# Mutating a nanobody against a phage ABA sandwich domain

Target, the phage ABA sandwich domain-containing protein from Bacillus: MKSSEVNKLIASTVLGYEVTEHFIVREGRRSGIPTYNNNLAHAWKVVEKMKDDYGFNFELSADSDHYLGYRCRFQLNEVNFSTTDEDPASAICIAALQAIKELRK

Starting nanobody, with residues numbered sequentially along the chain: EVQLQESGGGLVQAGGSLRLSCAASGRTKGIYAMGWFRQAPGKEREFVAEIKLARGRTYYADSVKGRFTISRDNAKNTVYLQMNSLKPEDTAVYYCAAKDIGNVNYRYWGQGTQVTVSS

In silico complex, binder last:
Amino acid sequence: MKSSEVNKLIASTVLGYEVTEHFIVREGRRSGIPTYNNNLAHAWKVVEKMKDDYGFNFELSADSDHYLGYRCRFQLNEVNFSTTDEDPASAICIAALQAIKELRK
Amino acid sequence: EVQLQESGGGLVQAGGSLRLSCAASGRTKGIYAMGWFRQAPGKEREFVAEIKLARGRTYYADSVKGRFTISRDNAKNTVYLQMNSLKPEDTAVYYCAAKDIGNVNYRYWGQGTQVTVSS
């Protein structure tokens, strides 16, 4: 999945914004879609939404036995998803998308 | 589906108090916020209060701040609106509403309960 598609899905399905091909639409105003999956400051807004609004437990760790990066885990009730990625922002975004997809099913 | 049932509406004198309840039933697992809206005759529906269910953070319209308190009982899937120092301008049908995860807009609505504040 391309990076821009991940960022659109984060904006629309996790954060709940109205999203066009190139913009978030809020209160009649358009803005660019943040690069959630490669900017940790933007990804942290995803963490805050998942944890503070939705109530997920959140873990982000790097295992010294695995040189390939960061593991992110979101857990709420029976939903428990984790993803590993070299980029911690990407790990956060993919795990969040998987958790929301499962919760909605 | 999620169903919302309001109760506790009625007639009350200005300066009085009233407590509304909203019980959620059905597939409530994905509901992360609940709130109250009101609509007076001839007016548009307006936001009154919201509570985020995980941490209990609350938000109020300026017109009710300091007089109304929203609270929750997650075990009962119920939210409450305590309305104090009521004014005739608080007269409206009060609607309970809920948001599910992944949506910024309220998707589920109750049928409403009438609150009438006499002067």
């Amino acid at each position: 999945m391309k990076s821009s598609e991940v960022n659109k899905l984060i904006a629309s399905t996790v954060l709940g914004y109205e999203v066009t091909e190139h913009f978030i639409v809020r209160e009649g105003r358009r803005s660019g879609i943040p690069t959630y999956n490669n900017n940790l400051a933007h990804a942290w807004k995803v963490v805050e939404k998942m944890k503070d609004d939705y109530g997920f437990n959140f873990e982000l760790s790097a295992d010294s036995d695995h040189y390939l990066g960061y593991r992110c885990r979101f857990q709420l009730n029976e939903v428990n998803f984790s993803t590993t990625d070299e980029d911690p922002a990407s790990a956060i975004c993919i795990a969040a998308l998987q958790a929301i997809k499962e919760l909605r099913k | 589906e999620v169903q919302l049932q309001e109760s506790g509406g009625g007639l009350v004198q200005a300066g009085g108090s009233l407590r509304l309840s909203c019980a959620a039933s059905g597939r409530t697992k994905g509901i992360y916020a609940m709130g109250w809206f009101r609509q007076a005759p001839g007016k548009e529906r307006e936001f009154v209060a919201e509570i985020k269910l995980a941490r209990g953070r609350t938000y109020y319209a300026d017109s009710v701040k300091g007089r109304f308190t929203i609270s929750r009982d997650n075990a009962k899937n119920t939210v409450y609106l305590q309305m104090n120092s009521l004014k005739p301008e608080d007269t409206a049908v009060y609607y309970c509403a809920a948001k599910d995860i992944g949506n910024v807009n309220y998707r589920y609505w109750g049928q409403g309960t009438q609150v009438t504040v006499s002067s």

All structures and binding outcomes here were predicted by computation, not measured.

1. The first trial made N103L and V104P in CDR3 of the starting design, the initial baseline. Predicted binding by this variant resembled that of the baseline. Asn103 had only grazed the target, whereas leucine packed on target Arg104, and binder Ile101 gained contact with target Ile100. Proline, however, loosened the contact that Val104 had made with target Gly16. A gain and a loss may have cancelled, and neither mutation was kept.

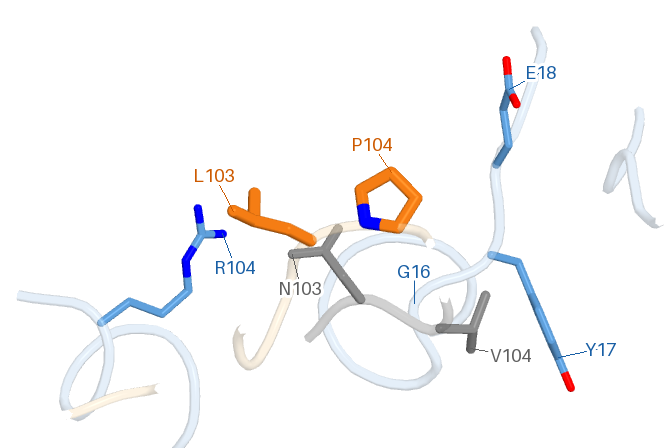
N103L and V104P near target Gly16, Tyr17, Glu18 and Arg104, with old side chains in gray, new ones in orange and target residues in blue. Throughout, dashed lines are the polar contacts of just the one model drawn; the description keeps to bonds found in a majority of the models.

2. Following K52Y and A54R in CDR2 and V104P in CDR3, the complex showed impaired binding in the prediction. Tyrosine still packed on target Asp53 but could not form the salt bridge that Lys52 had made. Ala54 had barely reached the target, while arginine hydrogen-bonded to the backbone of target Tyr54 and lay against Gly55 and Leu76. Proline kept the contact with target Gly16. These mixed changes identified no single cause, and the baseline stood.

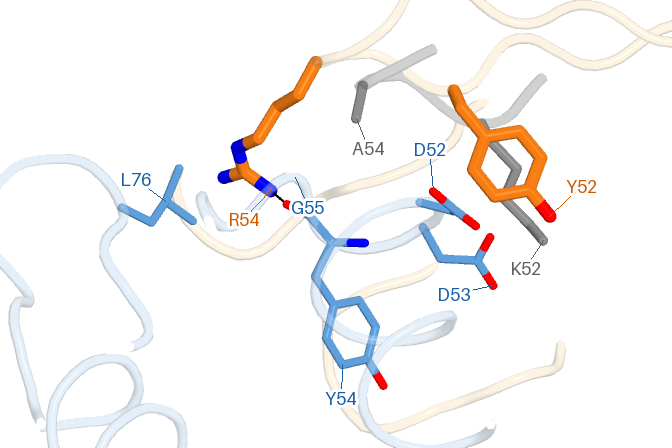
K52Y and A54R beside target Asp52, Asp53, Tyr54, Gly55 and Leu76.

3. After R55K in CDR2 and G102Q in CDR3, the predicted affinity was far lower, and the binder could not be placed reliably. Arg55 had formed a salt bridge with target Asp52, and the backbone of Gly102 had hydrogen-bonded to target Tyr54 and Arg104. Lysine preserved the charge, though with a shorter reach. Glutamine added bulk where the loop ran close to the target, which may have hindered that approach. The pair was discarded.

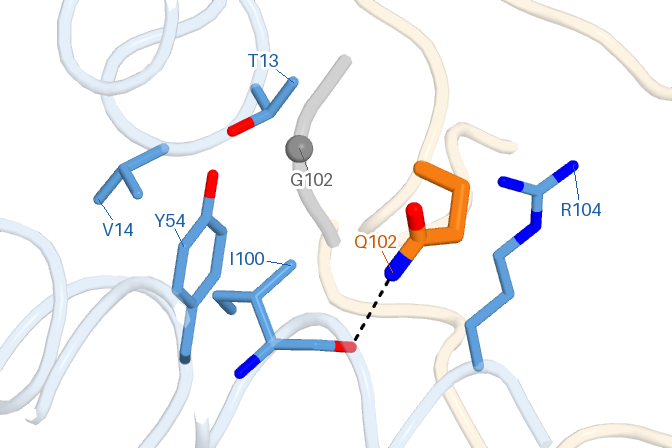
G102Q among target Thr13, Val14, Tyr54, Ile100 and Arg104.

4. Predicted binding by the variant with K29Y in CDR1 and A54S in CDR2 trailed that of the baseline. Lys29 had brushed target Asn77, while tyrosine packed on target Leu103. Serine, like the alanine before it, only skimmed the stretch around target Asp53. The contacts did not explain the decline, and both mutations were dropped.

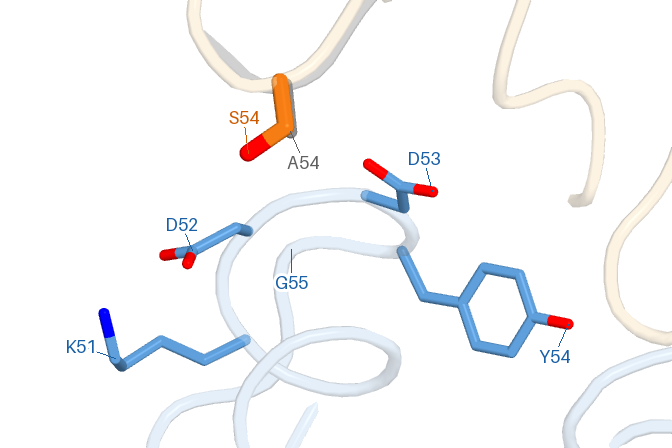
A54S facing the target segment from Lys51 to Gly55.

5. Following Y32D in CDR1 and I101S in CDR3, the modelled complex showed greatly impaired binding and had no dependable arrangement. Tyr32 had rested on target Asp53 and Tyr54. Ile101 had packed on target Tyr54 and Leu103, with a backbone hydrogen bond to Arg104. Both replacements were smaller and more polar, so they probably stripped away packing, and aspartate also put a negative charge near target Asp53. The baseline was unchanged.

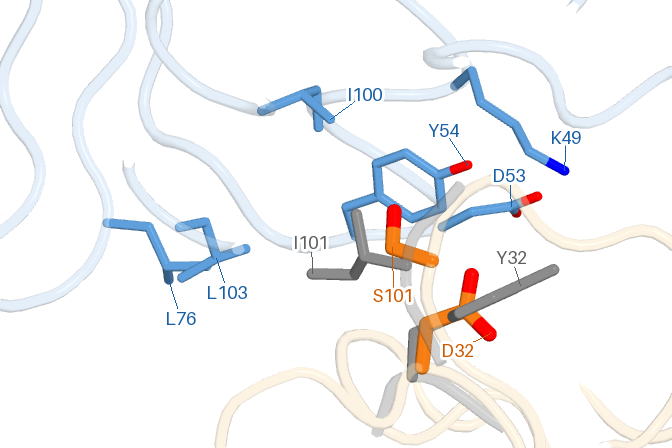
Y32D and I101S near target Lys49, Asp53, Tyr54, Ile100 and Leu103.

6. After G30L in CDR1 and D100A in CDR3, the predicted affinity was higher. Gly30 had made no lasting contact, but leucine packed on target Leu103 and Arg104, and binder Arg27 gained a hydrogen bond to the backbone of that arginine. Binder position 100 had no steady contact before or after. Added hydrophobic packing at the end of the target helix was the likelier explanation, although removing the aspartate could have helped indirectly. This variant became the baseline.

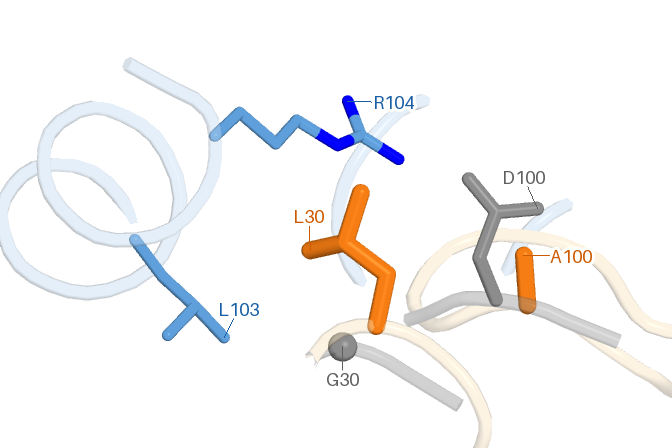
G30L and D100A, shown with target Leu103 and Arg104.

7. Predicted binding by the variant with A54R in CDR2 and V104P in CDR3 fell far behind that of the new baseline. Arginine reached target Leu76, beyond the light contacts of Ala54. Val104 had packed on target Gly16 and Tyr17, but proline held only Gly16. Elsewhere, binder Arg27 lost its hydrogen bond and Arg55 its packing on target Asp52, suggesting that the whole binder had shifted. Neither mutation was retained.

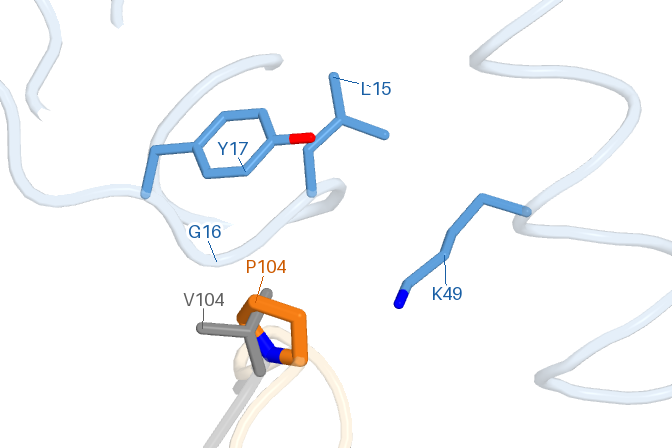
V104P with target Leu15, Gly16, Tyr17 and Lys49.

8. Following Y32N in CDR1 and G102A in CDR3, the complex showed severely impaired predicted binding, and its geometry was uncertain. Asparagine removed the ring that had covered target Asp53 and Tyr54. Alanine added only a methyl group, but even that might have disturbed the backbone hydrogen bond from Gly102 to target Tyr54. Either change could have been responsible, and both were set aside.

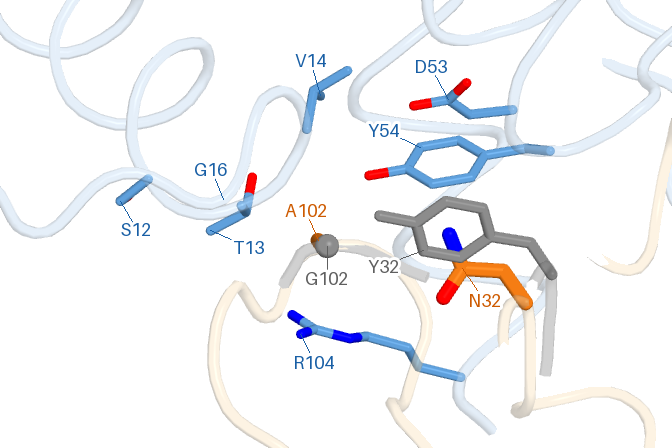
Y32N and G102A near target Thr13, Gly16, Asp53, Tyr54 and Arg104.

9. After K29H in CDR1 with I101S and N103S in CDR3, the computed affinity was much lower, and no trustworthy complex emerged. Lys29 had made no stable contact in the baseline, and Asn103 only faint ones with target Gly16 and Tyr54. Ile101 had the most to lose, since serine could hardly replace its hydrophobic packing on target Tyr54 and Leu103. That made I101S the main suspect, as it had also featured in trial 5. The baseline remained.

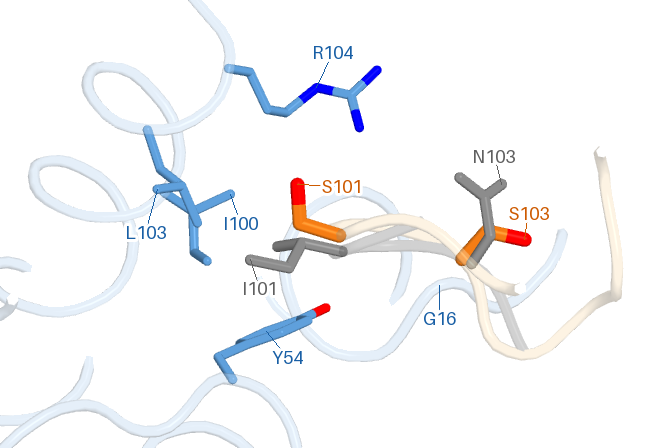
I101S and N103S beside target Gly16, Tyr54, Ile100, Leu103 and Arg104.

10. Predicted binding by the variant with Y32W, R55Y and G102L, one in each CDR, trailed the baseline by a wide margin. Tryptophan kept the contacts of Tyr32 and added target Lys49. Tyrosine at 55 hydrogen-bonded to the backbone of target Lys51 but gave up the salt bridge to Asp52. Leucine packed on target Thr13 and Arg104, while the backbone hydrogen bonds of binder residues 101 and 102 disappeared. The new contacts apparently did not repay the lost polar ones, and the variant was discarded.

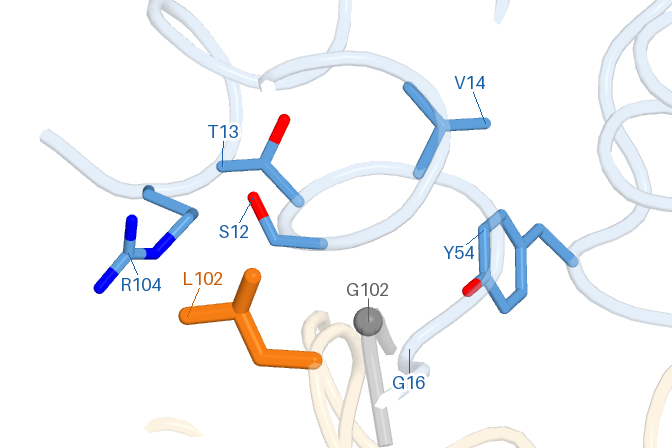
G102L among target Ser12, Thr13, Val14, Gly16, Tyr54 and Arg104.

11. Following R27K in CDR1 and A54L in CDR2, predicted binding was heavily impaired, with no reliable placement of the binder. Arg27 had hydrogen-bonded to the backbone of target Arg104, which the shorter lysine may have done less well. Leucine put a branched, nonpolar group where alanine had lightly touched target Asp53, Tyr54 and Gly55. Their effects could not be separated, and neither was kept.

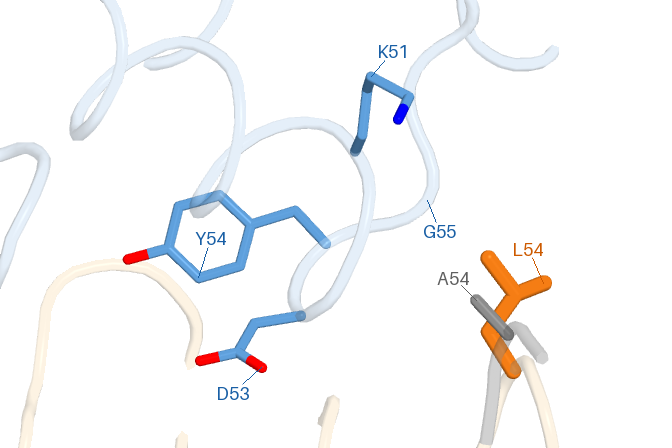
A54L next to target Lys51, Asp53, Tyr54 and Gly55.

12. After Y32W in CDR1, R55Q in CDR2 and V104F in CDR3, the expected affinity was lower. Tryptophan again extended the packing of Tyr32 to target Lys49. Glutamine stayed against target Asp52 but lacked the charge for a salt bridge. Phenylalanine gained a backbone hydrogen bond with target Gly16 while losing valine's contact with Tyr17. The missing salt bridge, shared with trial 10, was one plausible cost. The baseline held.

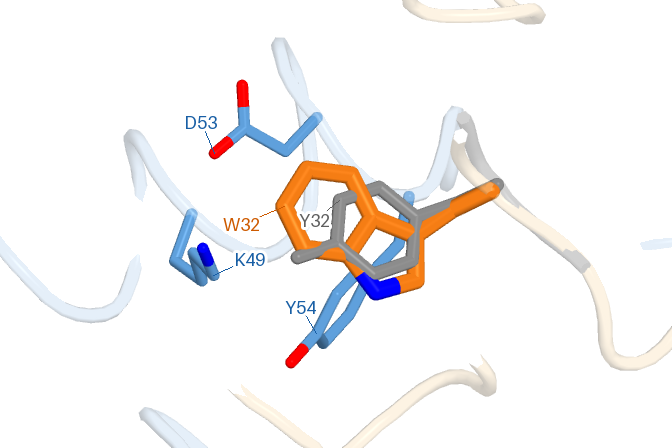
Y32W against target Lys49, Asp53 and Tyr54.

13. Predicted binding by the variant with L30S and Y32W in CDR1 and R55Y in CDR2 was far below that of the baseline, and its position on the target was unresolved. Serine removed the leucine that had packed on target Leu103 and Arg104, tryptophan enlarged the ring over Asp53 and Tyr54, and tyrosine removed the charge paired with Asp52. Weakening separate anchors at once was probably too costly. The mutations were dropped.

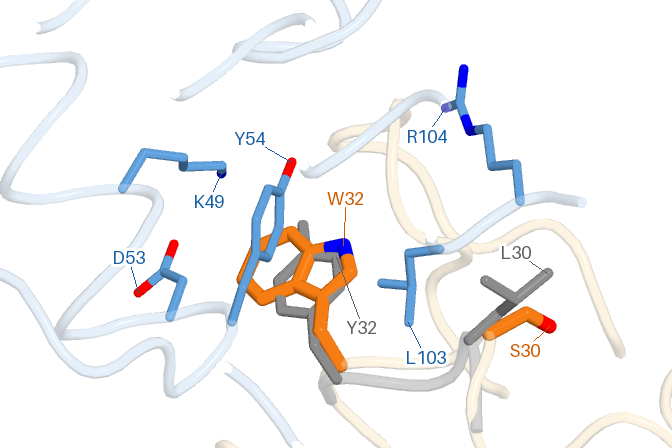
L30S and Y32W near target Lys49, Asp53, Tyr54, Leu103 and Arg104.

14. Following K52R in CDR2 with I101Y and G102I in CDR3, the modelled complex showed sharply impaired binding and no credible arrangement. Arginine preserved the charge with which Lys52 had paired with target Asp53. The CDR3 changes were more drastic, enlarging both the isoleucine that had packed on target Tyr54 and Leu103 and the glycine that had hydrogen-bonded to Tyr54. Crowding was a reasonable inference, and the baseline was retained.

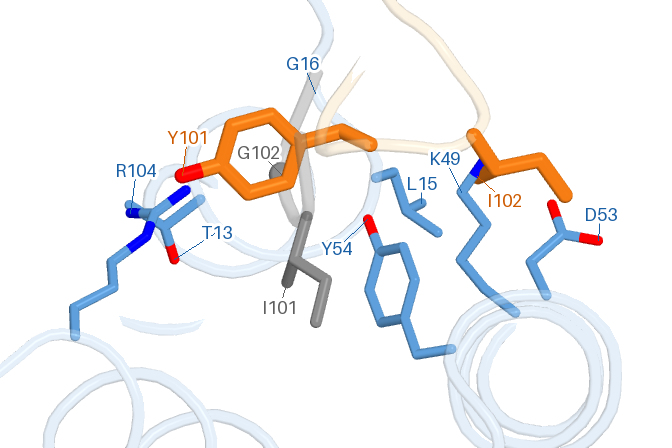
I101Y and G102I with target Thr13, Gly16, Asp53, Tyr54 and Arg104.

15. After N103L and N105G in CDR3, the predicted affinity was higher. As in trial 1, leucine replaced asparagine's faint contacts with packing on target Arg104, and binder Ile101 reached target Ile100. Gly105 lightly touched target Gly16, where Asn105 had made no steady contact, although Gly102 lost its hydrogen bond to target Tyr54. Leucine likely covered the nonpolar stem of the arginine, while the flexible glycine may have let the loop settle. Both mutations entered the baseline.

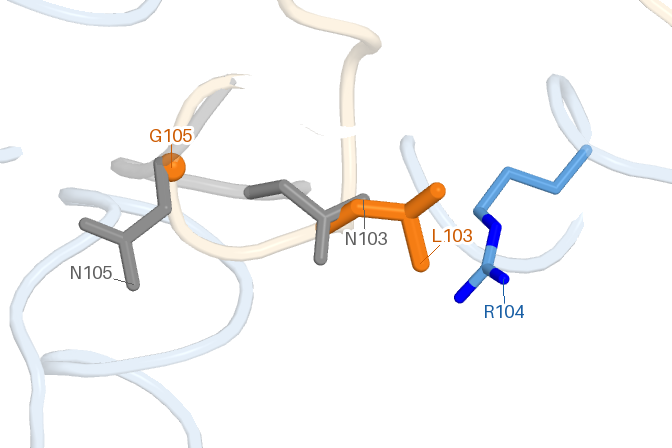
N103L and N105G, shown with target Arg104.

16. Predicted binding by the CDR3 variant with G102S and V104K trailed that of this baseline. Serine packed on target Thr13 and Arg104, which glycine had only grazed, and hydrogen-bonded to the Thr13 backbone. Lysine formed a salt bridge with target Glu18, and binder Tyr32 gained a hydrogen bond to target Lys49. However, valine's packing on target Ser12, Gly16 and Tyr17 was lost, as was that of Ile101 on target Leu103. The new polar bonds seemed a poor exchange for that fit, and the pair was not kept.

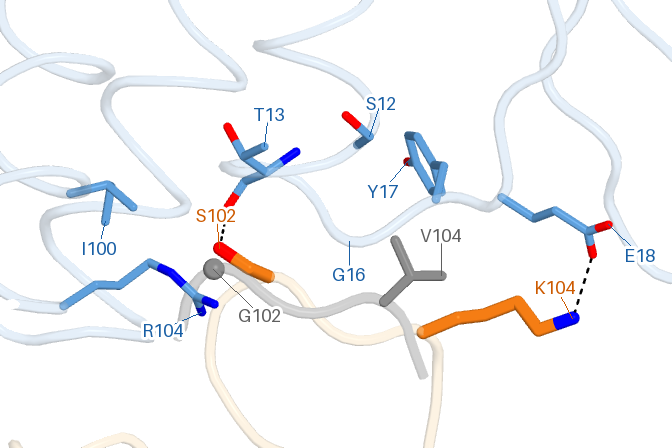
G102S and V104K near target Ser12, Thr13, Gly16, Tyr17, Glu18 and Arg104.

17. Following L30F and Y32L in CDR1 and I101V in CDR3, predicted binding was greatly impaired, and the binder could not be positioned with confidence. Phenylalanine enlarged the group against target Leu103 and Arg104, leucine removed the ring over Asp53 and Tyr54, and valine shortened the side chain against Tyr54, Ile100 and Leu103. All three replacements were hydrophobic, which suggested that shape mattered too. The baseline stood.

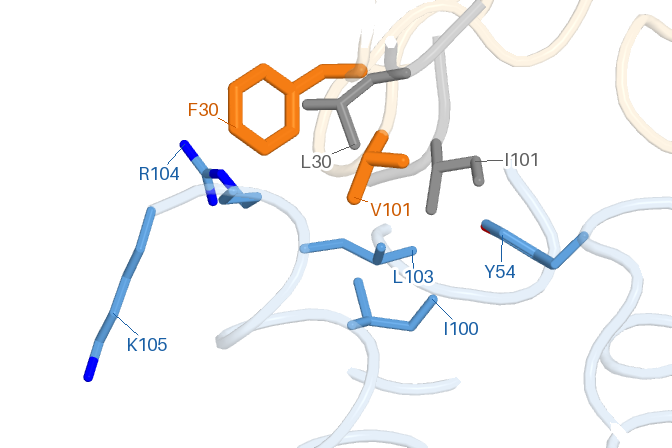
L30F and I101V beside target Tyr54, Ile100, Leu103, Arg104 and Lys105.

18. After K52Y and A54R in CDR2 and R107A in CDR3, the predicted affinity was higher. Tyrosine kept the packing on target Asp53, giving up the salt bridge but also removing a positive charge near target Lys49. Arginine packed on target Tyr54 and Gly55, which alanine had only skimmed. Binder position 107 had no steady contact in either form. Binder Arg27 gained a hydrogen bond to the backbone of target Leu103, and Gly105 a backbone hydrogen bond with target Gly16, which Val104 no longer packed on. The same CDR2 pair had lost ground in trial 2, on an earlier baseline and alongside V104P, so its value may have depended on context. All three mutations were kept.

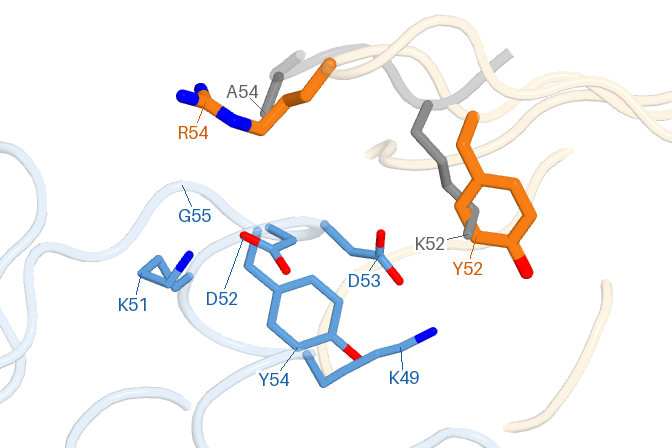
K52Y and A54R with target Lys49 and the segment from Lys51 to Gly55.

The best design overall came from trial 18 and carried G30L, K52Y, A54R, D100A, N103L, N105G and R107A. Its interface was modelled with confidence, and its predicted binding far surpassed that of the starting design.

Final sequence: EVQLQESGGGLVQAGGSLRLSCAASGRTKLIYAMGWFRQAPGKEREFVAEIYLRRGRTYYADSVKGRFTISRDNAKNTVYLQMNSLKPEDTAVYYCAAKAIGLVGYAYWGQGTQVTVSS

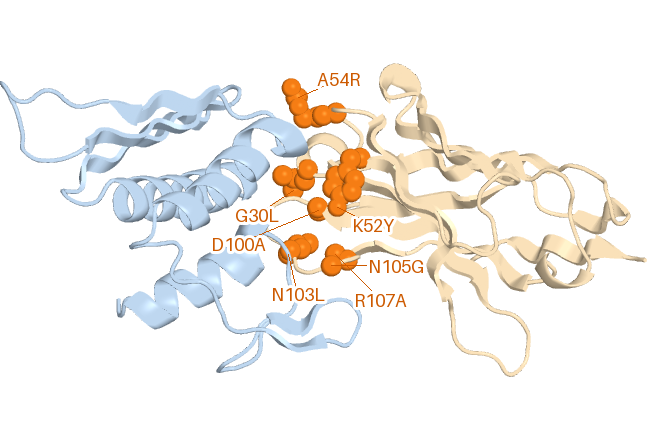
The whole final complex, with the target in pale blue, the binder in pale orange and the side chains that differ from the start as orange spheres.

The predictions favored a binder that covered target Tyr54, Ile100, Leu103 and Arg104 with well-fitted nonpolar surface. Isoleucine at binder position 101 and tyrosine at 32 formed the core, flanked by leucines at 30 and 103. Binder Arg55 paired with target Asp52, and Arg27 hydrogen-bonded to the backbone at the target's C-terminal end. In the final context, binder Tyr52 and Arg54 covered target Asp53 to Gly55. CDR3 did best with glycine at 102, valine at 104 against target Ser12, Tyr17 and Glu18, and glycine at 105 beside target Gly16.

The predictions argued against adding a side chain at binder position 102 or replacing Tyr32, Arg55 or Ile101, since every variant that did so fared worse. No variant that replaced Val104 improved either. Because mutations always came in groups, these preferences remained inferences. New contacts were generally not favored when they came at the expense of the core packing or the salt bridge to target Asp52.